Client: The target is a fimbrial protein from Enterobacterales: MKSQFKVVALAAVLSAAAISTTQAADGTIQFQGEIIDAACDVTPATGSQIVTLGQVSAKAFTGLSSRAAATSFQIELANCPAAVSTASIKFDGTPYQGNNDTLQLTQVTGVATGVGVEIRDANGNGIPLFTNSTPVALSTTSNNVLNFAAGYVQRGATVTSGPANAVATFSVIYN
The starting design is a 74-residue minibinder: QPRRPKRYAIVIQSTISPPPLPGKKPSDLTPRERALFDRMGELADADDDEEYRRVAAEYFEALIERRDRLRRAQ

The predicted pose of the binder on its target:
Amino acid sequence: MKSQFKVVALAAVLSAAAISTTQAADGTIQFQGEIIDAACDVTPATGSQIVTLGQVSAKAFTGLSSRAAATSFQIELANCPAAVSTASIKFDGTPYQGNNDTLQLTQVTGVATGVGVEIRDANGNGIPLFTNSTPVALSTTSNNVLNFAAGYVQRGATVTSGPANAVATFSVIYN
Amino acid sequence: QPRRPKRYAIVIQSTISPPPLPGKKPSDLTPRERALFDRMGELADADDDEEYRRVAAEYFEALIERRDRLRRAQ
């Protein structure tokens, strides 16, 4: 019976440890310097948008890193105060097999394999997840339109057909 | 506590063969699909990335199901 009394005490400690894992998920970003409350407004139409990449054949992919299907999209910033001079966009999402340059497809039954989504700047250069896009100078007298594209990129040796949808989030980063 | 930047949802949809999904813009969505789409917009800034992805999967499954129903009715 001695070990059961000690096990009960250890179980209470283990319960406390389980609680601590929940707290590790919050509030980890610290800015060095001052955060001001001045920001642009992301327009409603571009703050929650659907980007349709058109249907593409699996045969359009010609090997690793090949691209197929692309659609331009925009993020529009309104009411930019004079206190901010440039903006960039940071796209976040699930990396394709740990590769930050490629967004993983949403996993549903029959999902296409061997491909992910690449988000690109206006020059066609890939923007890795968790990375600020090239800053754009902001006008204070008109809306600011930031141009991007999304497209498929082959990351597996073969591509299989199926649903090929993805989700990401984005934040506006001011300088 | 420093304030993190607000996050916004972006939904990328298509198929690699066969036919495309319905709902190319929010006005094309059924009430259920629109509710899931709007829920994703809320979750993007709610610091709950697992729920965001779960709701996204439910949204895309609803679109796939509707496409398949429409094709069977033809």
How does it sit?

Consultant: Binder residues Y8 to I16 form a strand that pairs with target strands on both sides, around V51 and A168. Its Y8, I10, I12 and I16 meet largely hydrophobic target residues, while binder helices add contacts through residues including F37, Y52 and F60. All structures and binding effects here are computed estimates, untested by experiment.

Client: The first trial is K24→M, in a binder loop grazing target I50 and T52. What happens?

Consultant: Predicted binding is about the same. M24 rests against target T52 and hydrogen-bonds to it through its backbone, apparently to little effect. The start remains the template, the best design so far.

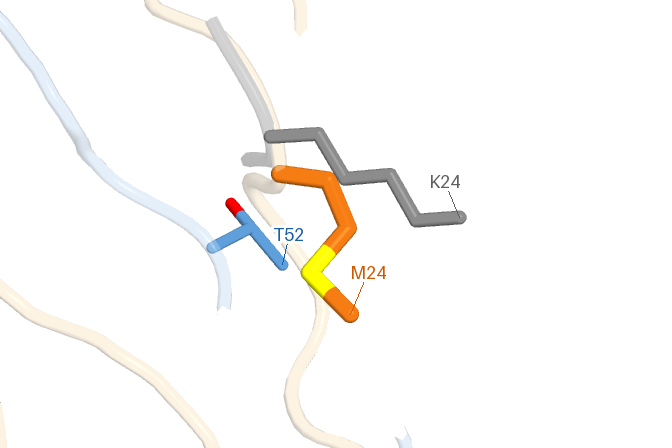
K24→M beside target T52, with the old side chain gray, the new one orange and target residues blue. Each close-up shows one of several predicted models, with close polar atoms joined by dashes; some don't hold up in repeat predictions, and the text doesn't count them.

Client: And K24→D, reversing that charge?

Consultant: Again, no real predicted change. D24 only brushes the same target residues, suggesting that charge matters little here.

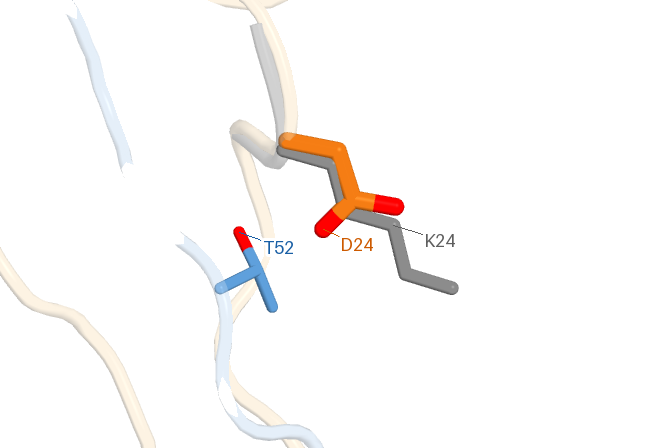
K24→D beside target T52.

Client: What about A9→E with F60→V? Binder A9 lightly touches both flanking target strands, while F60 covers target T106, N165, A166 and V167.

Consultant: A large predicted loss, with no reliable bound arrangement. Adding charge beside the paired strands or shrinking the aromatic contact could each be responsible.

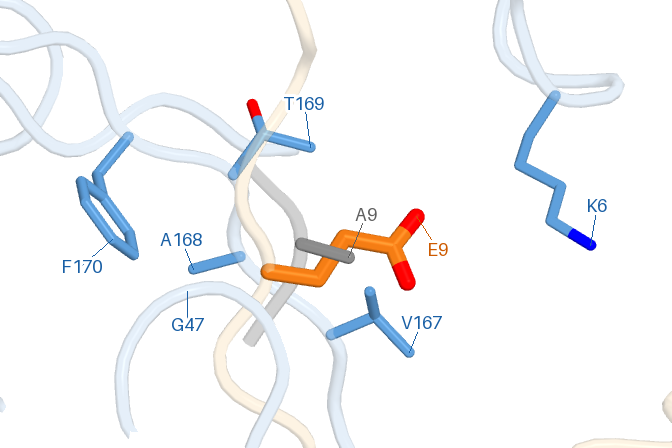
A9→E near target G47, A168, T169 and F170.

Client: Next is S17→Y with A44→L. Binder S17 pairs its backbone with target V56, and A44 skims target T169.

Consultant: The predicted loss is large. Both positions keep those contacts, while elsewhere binder K6, R7 and F37 lose some and A9 and I10 gain some. These shifts don't clearly explain the result.

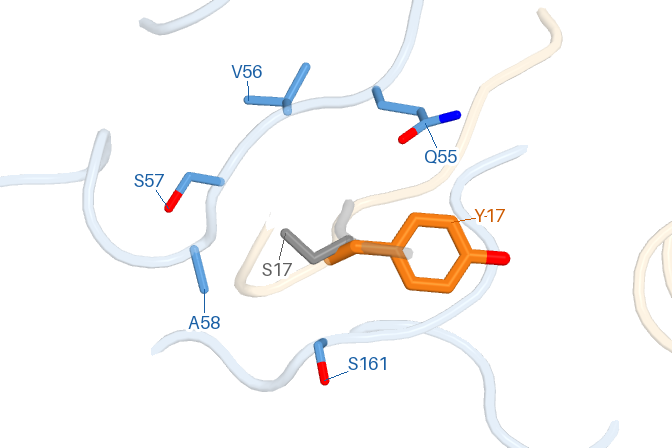
S17→Y among target Q55, V56, S57, A58 and S161.

Client: How do L29→D and F60→N fare together? Binder L29 grazes target I50, and F60 lies on the patch around target V167.

Consultant: They bring a large predicted loss, and the binder cannot be confidently placed. Both F60 replacements accompany losses, suggesting its ring matters, though neither comes alone.

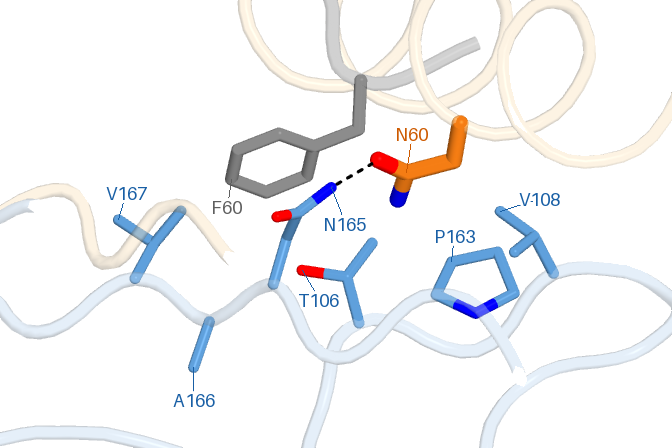
F60→N facing target T106, N165, A166 and V167.

Client: Suppose K24→W accompanies A44→D, at binder positions that only skim target I50, T52 and T169?

Consultant: That gives a large predicted loss, without a dependable pose. Position 24 tolerates methionine and aspartate, so D44 may be disturbing its helix, but tryptophan's bulk could also be the cause.

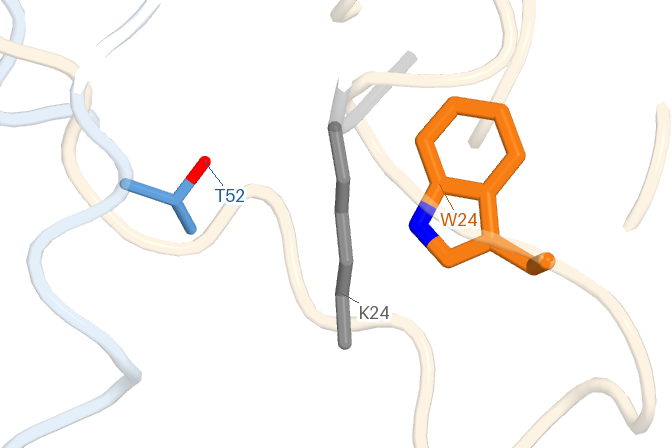
K24→W near target T52, with the variant laid onto the template's pose.

Client: What about S17→D with E61→D? Binder S17 has its backbone bond to target V56, and E61 leans on target V108.

Consultant: This is a predicted gain, and the pair enters the template. D17 keeps that bond and adds hydrogen bonds to target Q55, S57, S161 and the A58 backbone, while D61 scarcely reaches target V108. Aspartate is a good acceptor for serine hydroxyls and backbone amides, a plausible explanation, although neither mutation is isolated.

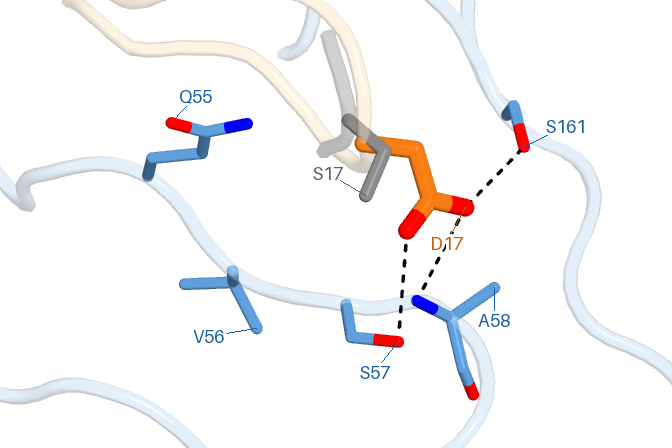
S17→D among target Q55, V56, S57, A58 and S161.

Client: In this template, binder P18 touches target G162 and makes a backbone hydrogen bond to target Q55. What does P18→G do?

Consultant: It yields a predicted gain and is carried forward. G18 merely brushes target Q55, but binder I10, Q13 and D61 pick up packing on target F91, T52 and V108 respectively, as some other contacts fade. Glycine's flexibility may let the neighboring strand settle better.

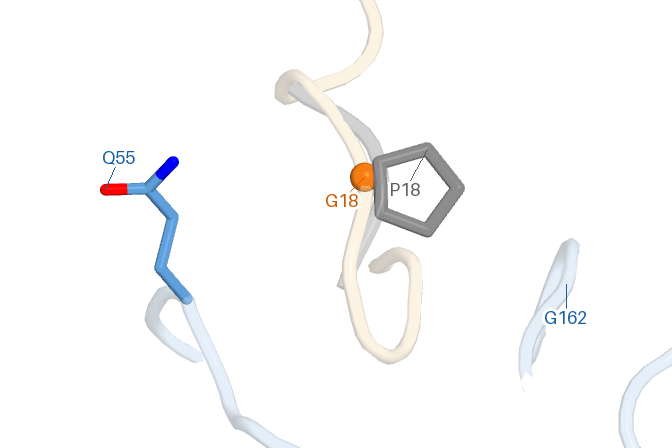
P18→G near target Q55 and G162.

Client: And I16→G? Binder I16 nestles among target residues including V56, F61, A112, V115 and A164.

Consultant: A predicted loss follows. G16 pairs its backbone with target V56, but the side-chain packing disappears, as does binder D17's hydrogen bond to target S57. An emptied hydrophobic pocket is the likely cost.

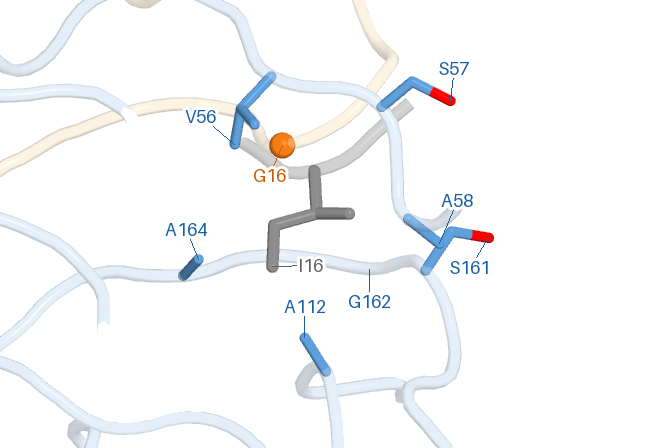
I16→G amid target V56, A58, A112 and A164.

Client: The next trial combines I12→A and L21→E. Binder I12 presses against target L53, V117 and A166, while L21 grazes target N165.

Consultant: Together they produce a large predicted loss. A12 keeps its backbone pairing but packs only against target V117, and E21 has no lasting contact. Alanine probably underfills the pocket, though E21 may contribute.

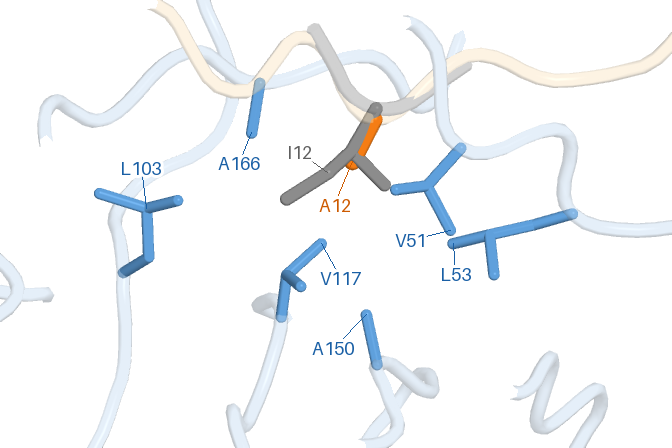
I12→A facing target L53, V117 and A166.

Client: What of A9→Y alone, where the binder's alanine lightly touches target G47, S48, Q49, A168 and F170?

Consultant: Predicted binding holds level, so the template stays. Y9 lies against target S48 and pairs its backbone with target G47. There seems to be room for a ring, without much reward.

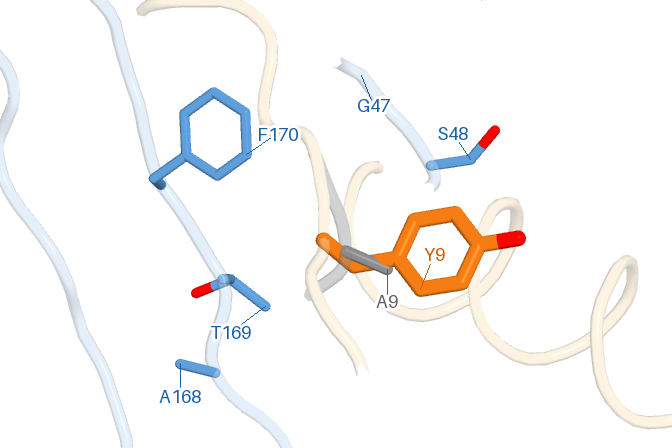
A9→Y near target G47, S48 and F170.

Client: How about I12→P with F37→D? Binder I12 fills its pocket and pairs with target A166, while F37 rests on target S48 and I50.

Consultant: The result is a large predicted loss, with no trustworthy pose. Proline lacks the amide hydrogen used in strand pairing, and aspartate poorly suits target I50, so either could be at fault.

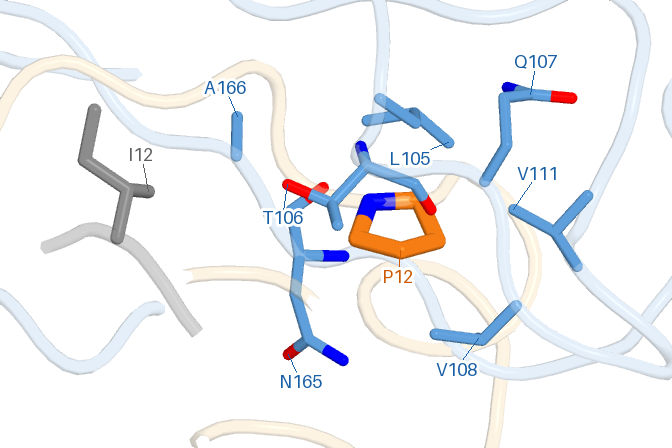
I12→P near target T106, N165 and A166, with the variant laid onto the template's pose.

Client: Binder R7 forms a salt bridge with target D92 in the template. What follows from R7→K?

Consultant: Essentially no predicted change. K7 sits near the like-charged target K90 but preserves the bridge, so either positive side chain appears adequate.

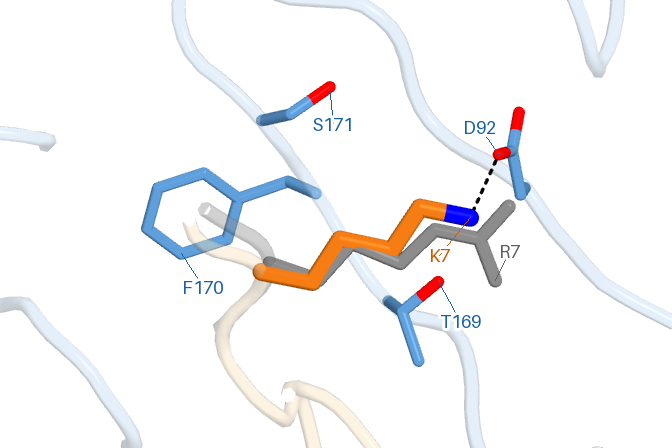
R7→K near target D92, T169 and S171.

Client: And T15→Y with Y52→T? Binder T15 skims the target around P163, while Y52 covers target V167 to T169 and hydrogen-bonds to the A168 backbone.

Consultant: Neither a gain nor a loss is predicted. Y15 packs against target G162 and P163, while binder T52 hardly reaches target V167. The new contact may offset the lost one, or both may matter little.

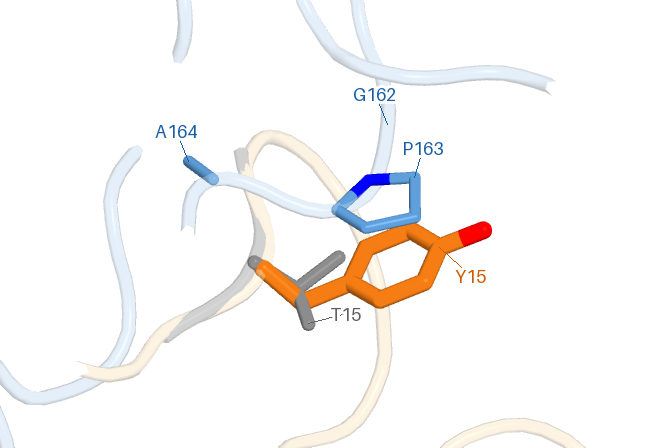
T15→Y beside target G162, P163 and A164.

Client: What about I64→S, where the binder's helix touches target P163?

Consultant: Predicted binding stays much the same. S64 makes no steady target contact, which suggests this bit of packing is dispensable.

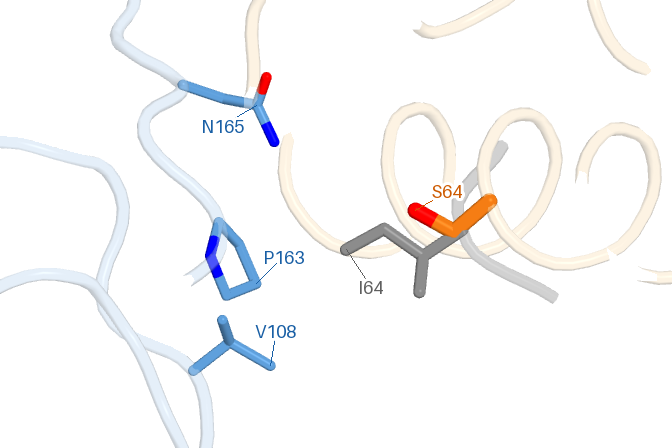
I64→S near target V108, P163 and N165.

Client: Which design comes out best?

Consultant: The one carrying S17→D, P18→G and E61→D, a large predicted gain over the start: QPRRPKRYAIVIQSTIDGPPLPGKKPSDLTPRERALFDRMGELADADDDEEYRRVAAEYFDALIERRDRLRRAQ

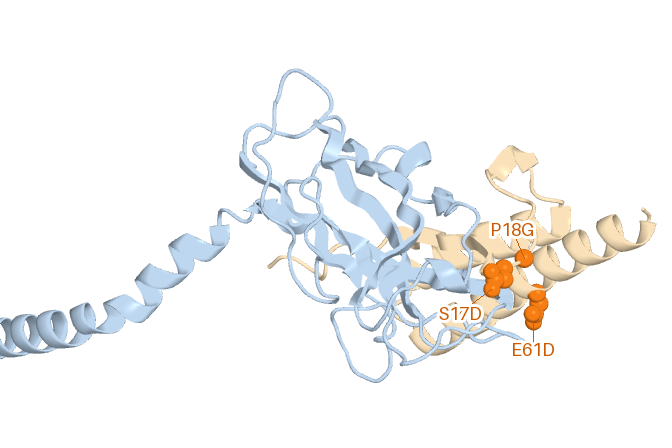
The final complex, with the target pale blue, the binder pale orange and side chains that differ from the start as orange spheres.

Client: So what does this target want from a binder?

Consultant: The predictions favor a strand paired along both edges, with binder Y8, I10, I12 and I16 supplying bulky hydrophobic side chains. The evidence is direct for I16, comes from paired mutations for I12, and rests on contacts alone for Y8 and I10. Just beyond the strand, they favor a hydrogen-bond acceptor at 17, seen as aspartate alongside D61, and glycine at 18.

Aromatic F37 and F60 look worth keeping on the binder's helices. Position 7 accepts either arginine or lysine, and 9, 24 and 64 tolerate the single mutations tried. The predictions argue against shrinking the strand's hydrophobic anchors and, less certainly because those mutations come in pairs, against proline at 12, glutamate at 9, tyrosine at 17, or replacing A44 with leucine or aspartate.